User: The target is a bacterial YkgJ family cysteine cluster protein: MITPKLLANILESFQEKLSLCGQLVSARQCDWDCCKYTDSYILFLPGELESARALGFDTSQYNILDDQYFGGAKAVPYTMGCCVDQTLSTNAYKSLDCRLFPYWFQIENNRLLMIEGLSCPIVRNGIPIEGLRREALRIAEILSDDPDIYAFLNAGRMINYRTVTRLVPVLD

The starting antibody Fv, numbered sequentially along each chain, is: VH: QITLKESGPTLVKPTQTLTLTCTFSGFSLDTEGIAVSWIRQPPGKALEWLALINSKGDKNNNPSLKSRLTVTKDTSKNQVVLTMTNMDPVDTATYYCARSDKDLYFDYWGQGTLVTVSS VL: DIQMTQSPSSLSTSVGDRVTITCRASQGINYYLAWYQQKPGKAPKLLIYDADRLQSGVASRFSGSGSGTDFTFTISSLQPEDVATYFCQQYRTKPVTFGQGTKLEIK

In silico complex, binder last:
Amino acid sequence: MITPKLLANILESFQEKLSLCGQLVSARQCDWDCCKYTDSYILFLPGELESARALGFDTSQYNILDDQYFGGAKAVPYTMGCCVDQTLSTNAYKSLDCRLFPYWFQIENNRLLMIEGLSCPIVRNGIPIEGLRREALRIAEILSDDPDIYAFLNAGRMINYRTVTRLVPVLD
Amino acid sequence: QITLKESGPTLVKPTQTLTLTCTFSGFSLDTEGIAVSWIRQPPGKALEWLALINSKGDKNNNPSLKSRLTVTKDTSKNQVVLTMTNMDPVDTATYYCARSDKDLYFDYWGQGTLVTVSS
Amino acid sequence: DIQMTQSPSSLSTSVGDRVTITCRASQGINYYLAWYQQKPGKAPKLLIYDADRLQSGVASRFSGSGSGTDFTFTISSLQPEDVATYFCQQYRTKPVTFGQGTKLEIK
């Protein structure tokens, strides 16, 4: 499960994709496709919310729908685009889900798959984000080594995602 | 043709529980992005969003009324049911069910049903 | 909650006139604003979404503009069938909220 130390380490080296999202929405090249669906949600990995709070982050912008969702949590933001919302407090927590989007992970038949959200204009329009892809691959190995996170990724199923890369050299 | 229609009692006594049914056709609540909301309008006042239920059965309630509201669906009957407890005369309003597709604005509405709360 | 304030609360004007109604949000809502028409005893009808996009089947005399906190709804040439109450709705933040409305009449 995610600990405060592990989370701090992940966040320290994590690239900031979120400013790109703000620019795309301002130019009307994105309509917050990742969070405007009424049945979309944000996933928190096992230990993620607790660790964020232990590090002093504010998580009050999230409506927690299920705090026992396969050992993690399922939430929705109250406000579309909360990840770049300048009216939130300076210590508002920005989830790993939102930081990695359009990328996410799934375990099928003991194989880690890197998947990408089909709703994202970055994917639809082929906008290059090589730094984010590299960070996603690095983080995948860290996340899959934890049995609670592995079980979470193996139990959850993402809708409107396609497989981008089979991470065979990273897993199995 | 997409249609929605509200049904239920038109008169409720204070403290009683209101149950309203939305029956719809021309779309499926199982379709991704689709949600059905309940919205009310007191006479001469602004509309107030009450709650929604989506294709996955997830429920979102207006926080000001959260403890009083329950929304359920029956996909086999194309129905959504609102239950609202502890009714008060201030809850007198026309109640609508309405459809949204991805964004939470409403492209199709039922005709509404007036519910009067009076002793 | 985001408060939506409309102006004016009522308006009386002549057929053929240009009508302008404003809506102000208490916080930034980007362009996530819809406009509705509601006739007495009827359900609301969606006219405009995303601040400036016309819903399919809606007459082209209706238009919207604005972003952030200040929005404008316009009827370019008022018709007799346009007598109704008009209101805005924000959908950036839950709970979604509605303006009180502007009652439009013909004189």
């Amino acid at each position: 499960m995610i600990t405060p130390k592990l989370l701090a380490n992940i966040l320290e080296s994590f690239q900031e994709k979120l400013s790109l999202c703000g620019q795309l929405v301002s130019a009307r090249q994105c309509d917050w496709d990742c969070c405007k669906y009424t049945d979309s949600y944000i996933l928190f990995l096992p230990g993620e919310l607790e660790s964020a709070r232990a590090l002093g982050f504010d998580t009050s912008q999230y409506n927690i729908l299920d705090d026992q969702y396969f050992g993690g949590a399922k939430a929705v933001p109250y406000t579309m685009g909360c990840c770049v919302d300048q009216t939130l407090s300076t210590n508002a927590y920005k989830s790993l889900d939102c930081r990695l989007f359009p990328y996410w992970f799934q375990i099928e038949n003991n194989r880690l798959l890197m998947i990408e959200g089909l709703s994202c204009p970055i994917v639809r329009n082929g906008i290059p984000i090589e730094g984010l892809r590299r960070e996603a691959l690095r983080i995948a190995e860290i996340l899959s080594d934890d049995p609670d996170i592995y079980a979470f990724l193996n139990a959850g199923r993402m809708i409107n995602y396609r497989t981008v890369t089979r991470l065979v050299p990273v897993l199995d | 043709q997409i249609t929605l229609k509200e049904s239920g009692p038109t008169l409720v006594k204070p403290t009683q529980t209101l149950t309203l049914t939305c029956t719809f056709s021309g779309f499926s609540l199982d379709t991704e992005g689709i949600a059905v909301s309940w919205i009310r309008q007191p006479p001469g006042k602004a509309l107030e969003w009450l709650a929604l239920i989506n294709s996955k059965g997830d429920k979102n309630n207006n926080p000001s009324l959260k403890s009083r509201l329950t929304v359920t669906k029956d996909t086999s009957k194309n129905q959504v049911v609102l239950t609202m407890t502890n009714m008060d005369p201030v809850d007198t309003a026309t109640y609508y069910c309405a459809r949204s597709d991805k964004d939470l604005y409403f492209d199709y509405w039922g005709q509404g049903t007036l519910v009067t709360v009076s002793s | 909650d985001i408060q939506m304030t409309q102006s004016p609360s009522s308006l009386s004007t002549s057929v053929g006139d240009r009508v302008t109604i404003t809506c102000r949000a208490s916080q930034g809502i980007n362009y996530y604003l819809a406009w509705y028409q509601q006739k007495p005893g009827k359900a609301p009808k969606l006219l405009i979404y995303d601040a400036d996009r016309l819903q399919s089947g809606v007459a082209s005399r209706f238009s919207g503009s604005g972003s952030g906190t200040d929005f404008t709804f316009t009827i370019s040439s008022l018709q007799p069938e346009d007598v109704a109450t008009y209101f805005c709705q924000q959908y950036r933040t839950k709970p979604v909220t509605f303006g009180q409305g502007t009652k439009l009449e013909i004189k």

Advisor: All structures and binding outcomes here are computed predictions, not measurements.

User: The backbone of heavy Gly33 hydrogen-bonds to target Thr38 and Asp39. Would the antibody bind better or worse after G33D?

Advisor: Better, by prediction, so this variant becomes the parent sequence. The contacts don't explain why: the new aspartate sits near the like-charged target Asp39, and both hydrogen bonds disappear, as does one from heavy Lys102. Heavy Glu32 does lose its own unfavorable approach to Asp39.

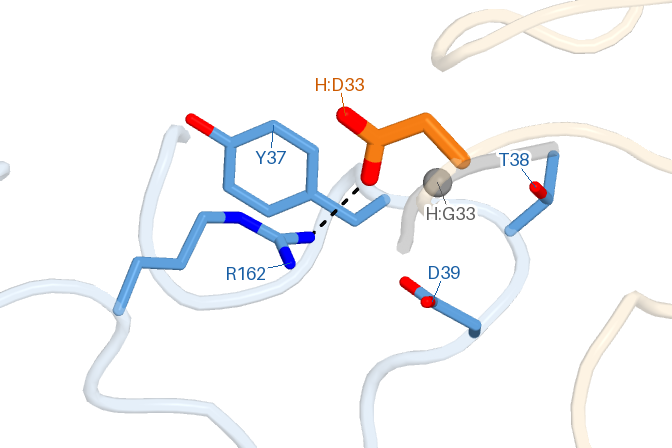
Heavy G33D, with the old residue gray, the new orange, and target Tyr37, Thr38, Asp39 and Arg162 blue. These views use one predicted model apiece and draw its polar contacts as dashes; the discussion ignores those that don't recur across predictions.

User: Heavy Asp103 forms a salt bridge with target Lys36 but lies near target Asp31. Does D103G leave binding intact?

Advisor: Yes, predicted binding is essentially untouched, and the parent sequence stays. Glycine only grazes the target, while heavy Leu104 settles against target Thr38. That packing and reduced repulsion may offset the lost bridge.

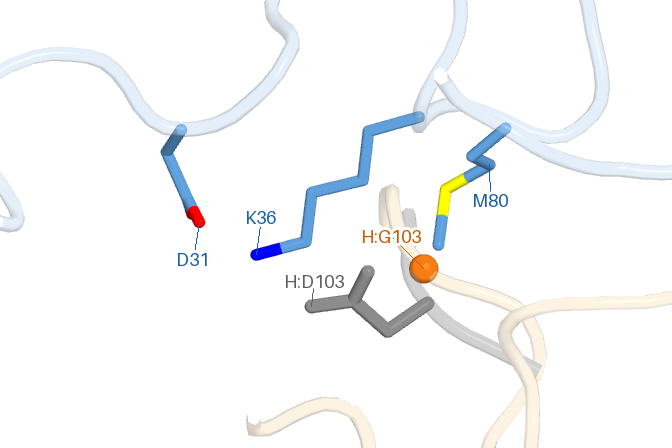
Heavy D103G with target Asp31, Lys36 and Met80.

User: Light Tyr32 hydrogen-bonds to target Asp31 and rests against Trp32 and Met80. With Y32K, is binding tightened or loosened?

Advisor: Seemingly neither in the model, so tyrosine stays. Lysine keeps touching target Trp32 and pairs with Asp31, perhaps making up for losing Met80 and approaching the positive Lys36.

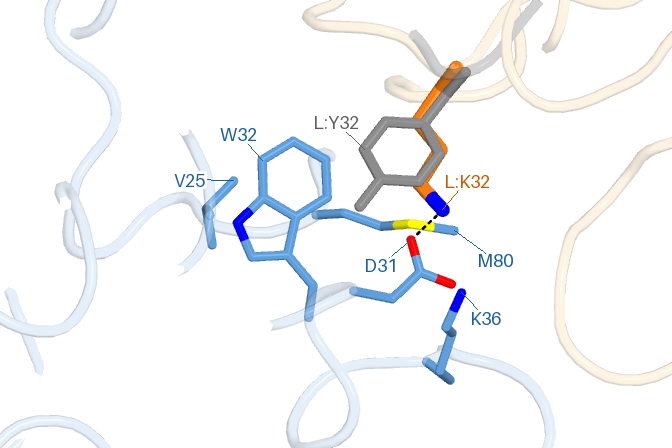
Light Y32K with target Asp31, Trp32, Lys36 and Met80.

User: Light Thr93 touches and hydrogen-bonds to target Thr79. What's the likely effect of T93V?

Advisor: A large predicted loss in binding, with no reliable placement of the antibody. Valine is similar in size but has no hydroxyl, which suggests that the hydrogen bond matters.

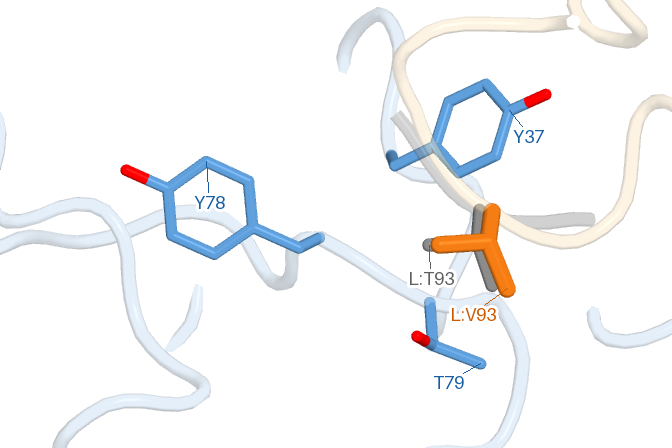
Light T93V with target Tyr37, Tyr78 and Thr79.

User: Heavy Ile34 makes no lasting target contact. How would binding shift with I34V?

Advisor: It isn't expected to shift, and isoleucine stays. Valine also remains out of contact. Heavy Leu52 and Asn60 now meet target Tyr37, possibly balancing a hydrogen bond lost by heavy Asn54.

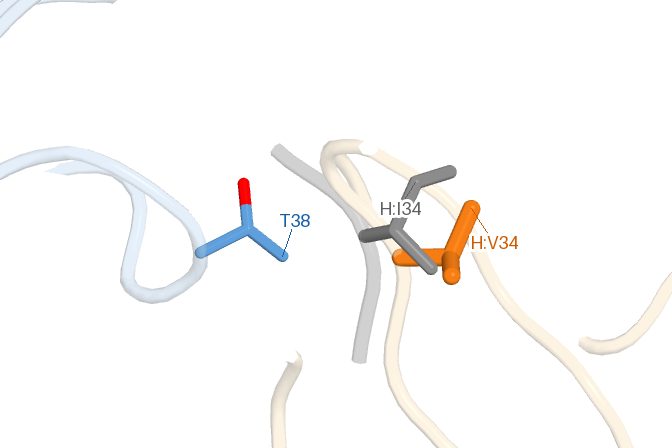
Heavy I34V with target Thr38.

User: Heavy Lys102 only brushes target Lys36 and Thr38. Does K102D give stronger binding than the parent sequence?

Advisor: No, predicted binding weakens. Aspartate contacts both residues but comes close to target Asp33, and light Tyr31 and Tyr32 lose their hydrogen bonds to target Asp31. Added negative charge probably suits this acidic loop poorly.

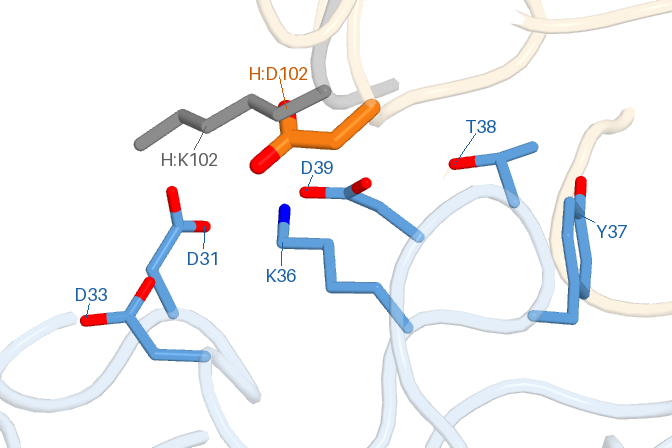
Heavy K102D with target Asp31, Asp33, Lys36 and Thr38.

User: Back at heavy Ile34, which has no steady partner on the target, would binding be better or worse after I34L?

Advisor: Neither, it is predicted to be similar, so the parent sequence stands. Leucine doesn't engage the target either, which may be why both conservative swaps are tolerated.

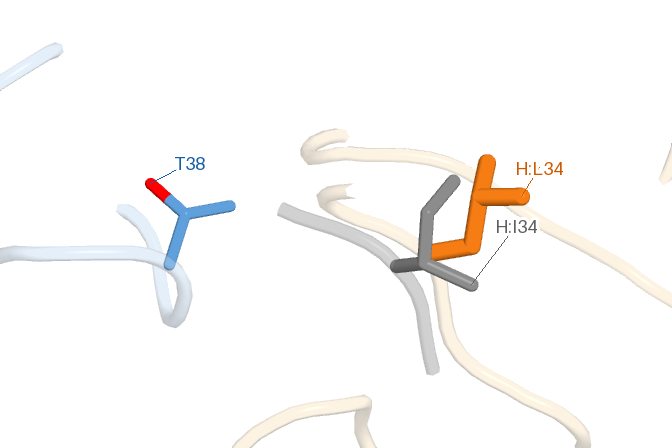
Heavy I34L with target Thr38.

User: Light Arg92 lies against target Thr79 and hydrogen-bonds to the Met80 backbone through both its backbone and side chain. Does R92F leave binding intact?

Advisor: No, it severely impairs predicted binding, and no dependable complex emerges. Phenylalanine cannot supply the side-chain hydrogen bond, a plausible cause.

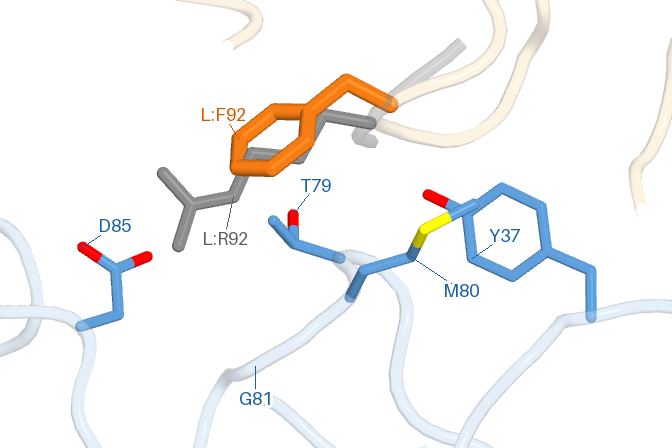
Light R92F with target Thr79, Met80, Gly81 and Asp85.

User: Light R92Y replaces that same arginine, beside target Thr79 and Met80, with tyrosine. Is binding tightened or loosened?

Advisor: Greatly loosened, by the look of the prediction, and the antibody's position is again uncertain. Adding a hydroxyl to the ring apparently cannot replace arginine's flexible reach and hydrogen-bond donors.

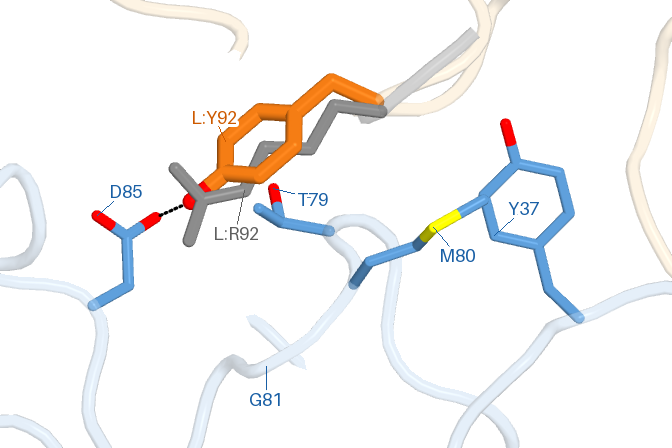
Light R92Y with target Thr79, Met80, Gly81 and Asp85.

User: Heavy Asp101 hydrogen-bonds through its backbone to target Thr38. What's the likely effect of D101T?

Advisor: No real change in computed binding, so aspartate stays. Threonine makes the same bond, presumably because it depends little on the side chain.

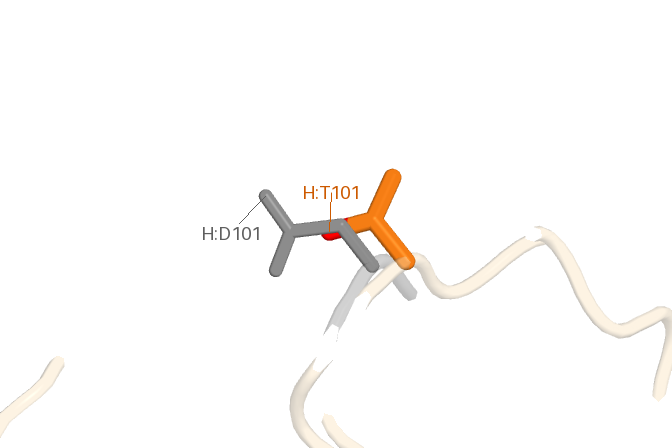
Heavy D101T, with no target residue near enough to draw.

User: How would binding shift if heavy Asp103, the salt-bridge partner of target Lys36, took on the mutation D103W?

Advisor: It is expected to weaken sharply. Tryptophan presses against target Asp31, Trp32 and Met80, and although salt bridges form elsewhere, light Tyr31 and Tyr32 lose their bonds to Asp31. Since glycine is tolerated here, bulk is a likelier cause than the missing charge.

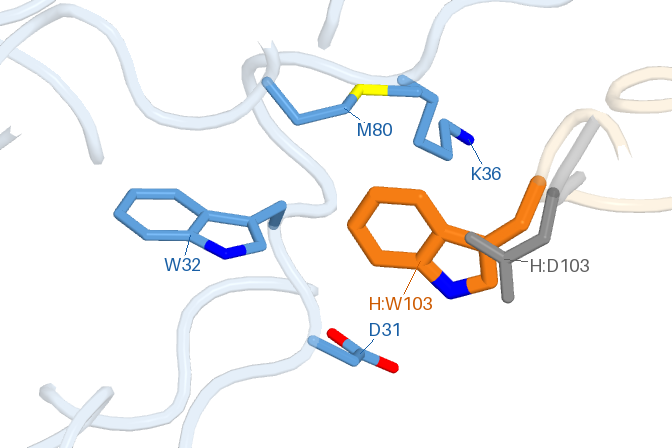
Heavy D103W with target Asp31, Trp32, Lys36 and Met80.

User: Light Asn30 scarcely reaches target Val25. Does N30Y bring about stronger binding than the parent sequence?

Advisor: Yes, stronger binding is predicted, and the mutation is carried forward. Tyrosine nestles against target Val25, Ser26 and Trp32. Covering this largely nonpolar patch seems to outweigh the hydrogen bonds lost by heavy Asn54 and Lys56.

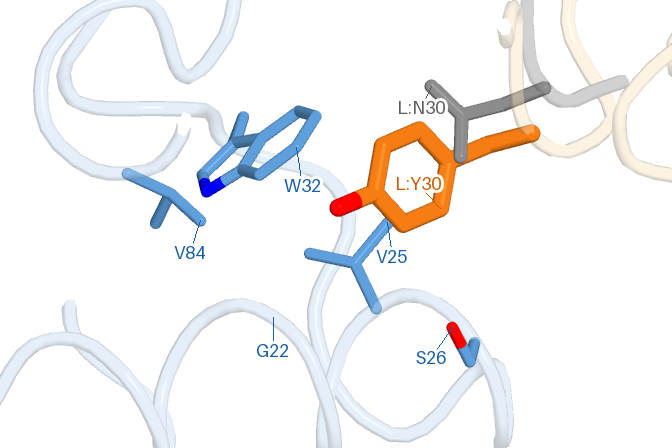
Light N30Y with target Val25, Ser26 and Trp32.

User: Light Lys94 leans on target Tyr78, and their backbones share a hydrogen bond. Would binding be better or worse after K94R?

Advisor: Neither, it is modelled as similar, so the parent sequence is unchanged. Arginine keeps the backbone bond and adds a bond to the target Pro77 backbone, but loses the Tyr78 packing, perhaps an even trade.

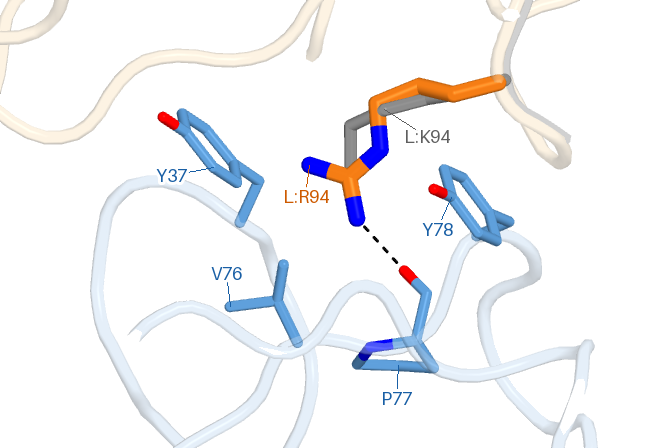
Light K94R with target Tyr37, Pro77 and Tyr78.

User: Light Asp52 forms a salt bridge with target Arg28. Does D52L leave binding intact?

Advisor: No, computed binding is badly impaired, with no trustworthy bound arrangement. Leucine cannot pair with arginine's charge, so that bridge may be an important anchor.

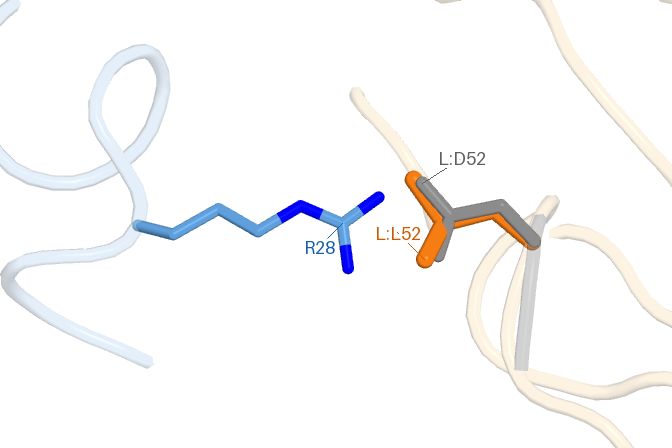
Light D52L laid onto the parent sequence's pose, with target Arg28.

User: Heavy Leu52 sits against target Tyr37. With L52V, is binding tightened or loosened?

Advisor: Neither, according to the prediction, and leucine stays. Valine still reaches Tyr37, now joined by heavy Asn60, so a smaller nonpolar side chain seems sufficient.

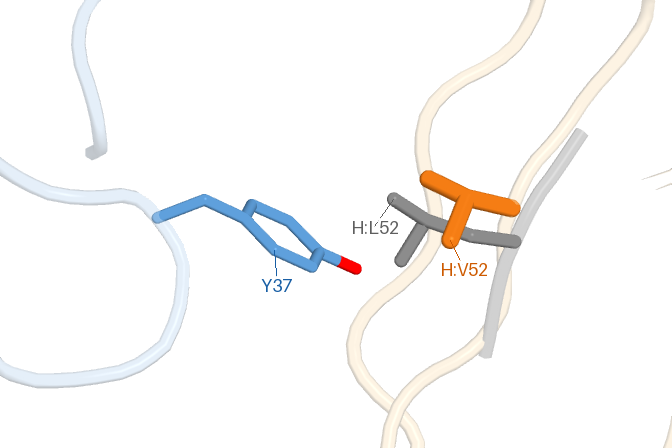
Heavy L52V with target Tyr37.

User: Returning to light Lys94 and its packing and backbone bond with target Tyr78, what's the likely effect of K94L?

Advisor: A predicted gain in binding, and the mutation joins the parent sequence. Leucine keeps both contacts and adds target Tyr37, while heavy Asn54 and Lys56 regain their hydrogen bonds. The two aromatic rings probably favor a nonpolar neighbor over lysine or arginine.

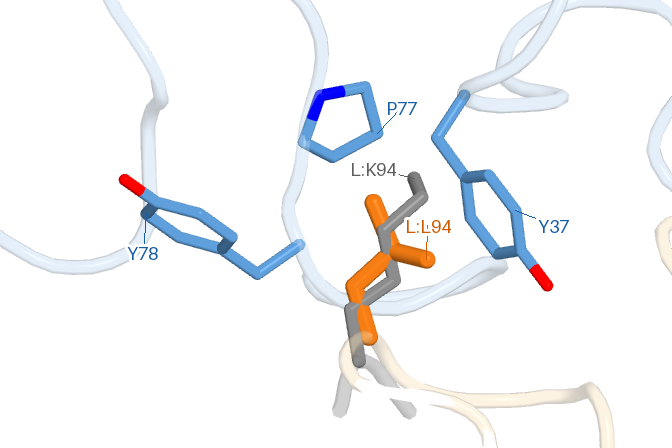
Light K94L with target Tyr37, Pro77 and Tyr78.

User: Heavy Asp33 still lies near the like-charged target Asp39. How would binding shift with D33K?

Advisor: Modelled binding would probably not shift, so aspartate stays. Lysine rests against Asp39 without forming a salt bridge. Opposite charges fare alike, so the earlier gain may come from replacing flexible glycine.

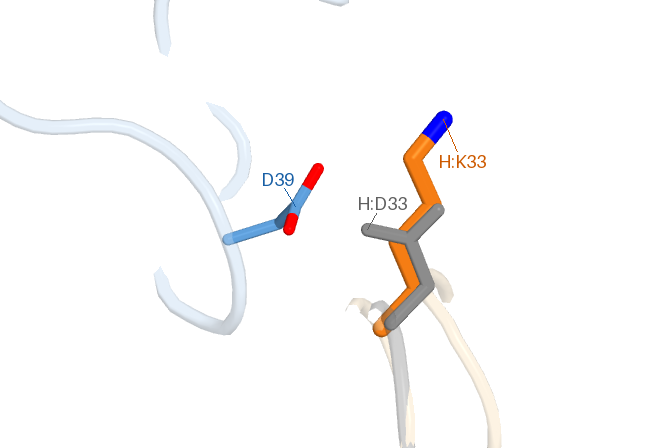
Heavy D33K with target Asp39.

User: Which variant ranks best overall?

Advisor: The one combining heavy G33D with light N30Y and K94L: VH: QITLKESGPTLVKPTQTLTLTCTFSGFSLDTEDIAVSWIRQPPGKALEWLALINSKGDKNNNPSLKSRLTVTKDTSKNQVVLTMTNMDPVDTATYYCARSDKDLYFDYWGQGTLVTVSS VL: DIQMTQSPSSLSTSVGDRVTITCRASQGIYYYLAWYQQKPGKAPKLLIYDADRLQSGVASRFSGSGSGTDFTFTISSLQPEDVATYFCQQYRTLPVTFGQGTKLEIK

It is predicted to bind far better than the starting antibody, with a confidently modelled interface.

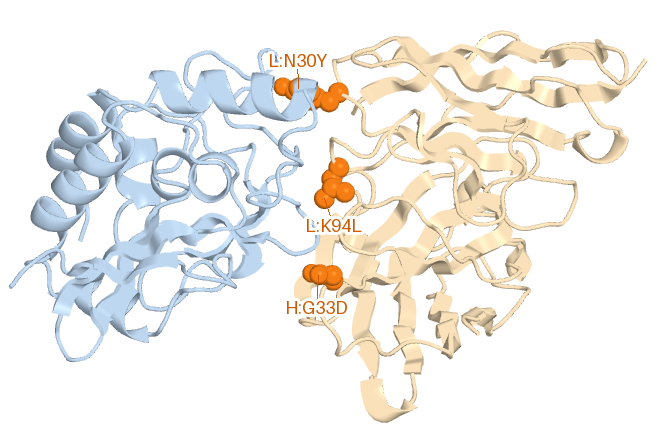
The whole final complex, target pale blue and antibody pale orange, with heavy G33D, light N30Y and light K94L as orange spheres.

User: What does this target want from a binder?

Advisor: The predictions favor three polar anchors on the light chain: Asp52 against target Arg28, Arg92 along the target Met80 backbone, and Thr93 bonded to target Thr79. They also reward added packing, with an aromatic ring at light position 30 over target Val25 and Trp32, and leucine at light position 94 against target Tyr37 and Tyr78.

On the heavy chain, they favor aspartate or lysine over glycine at position 33 and tolerate modest swaps at 34, 52 and 101. They argue against aromatic rings at light 92 and nonpolar replacements at light 52 or 93. They also disfavor an acid at heavy 102 or bulk at heavy 103, both of which cost light Tyr31 and Tyr32 their hydrogen bonds to target Asp31.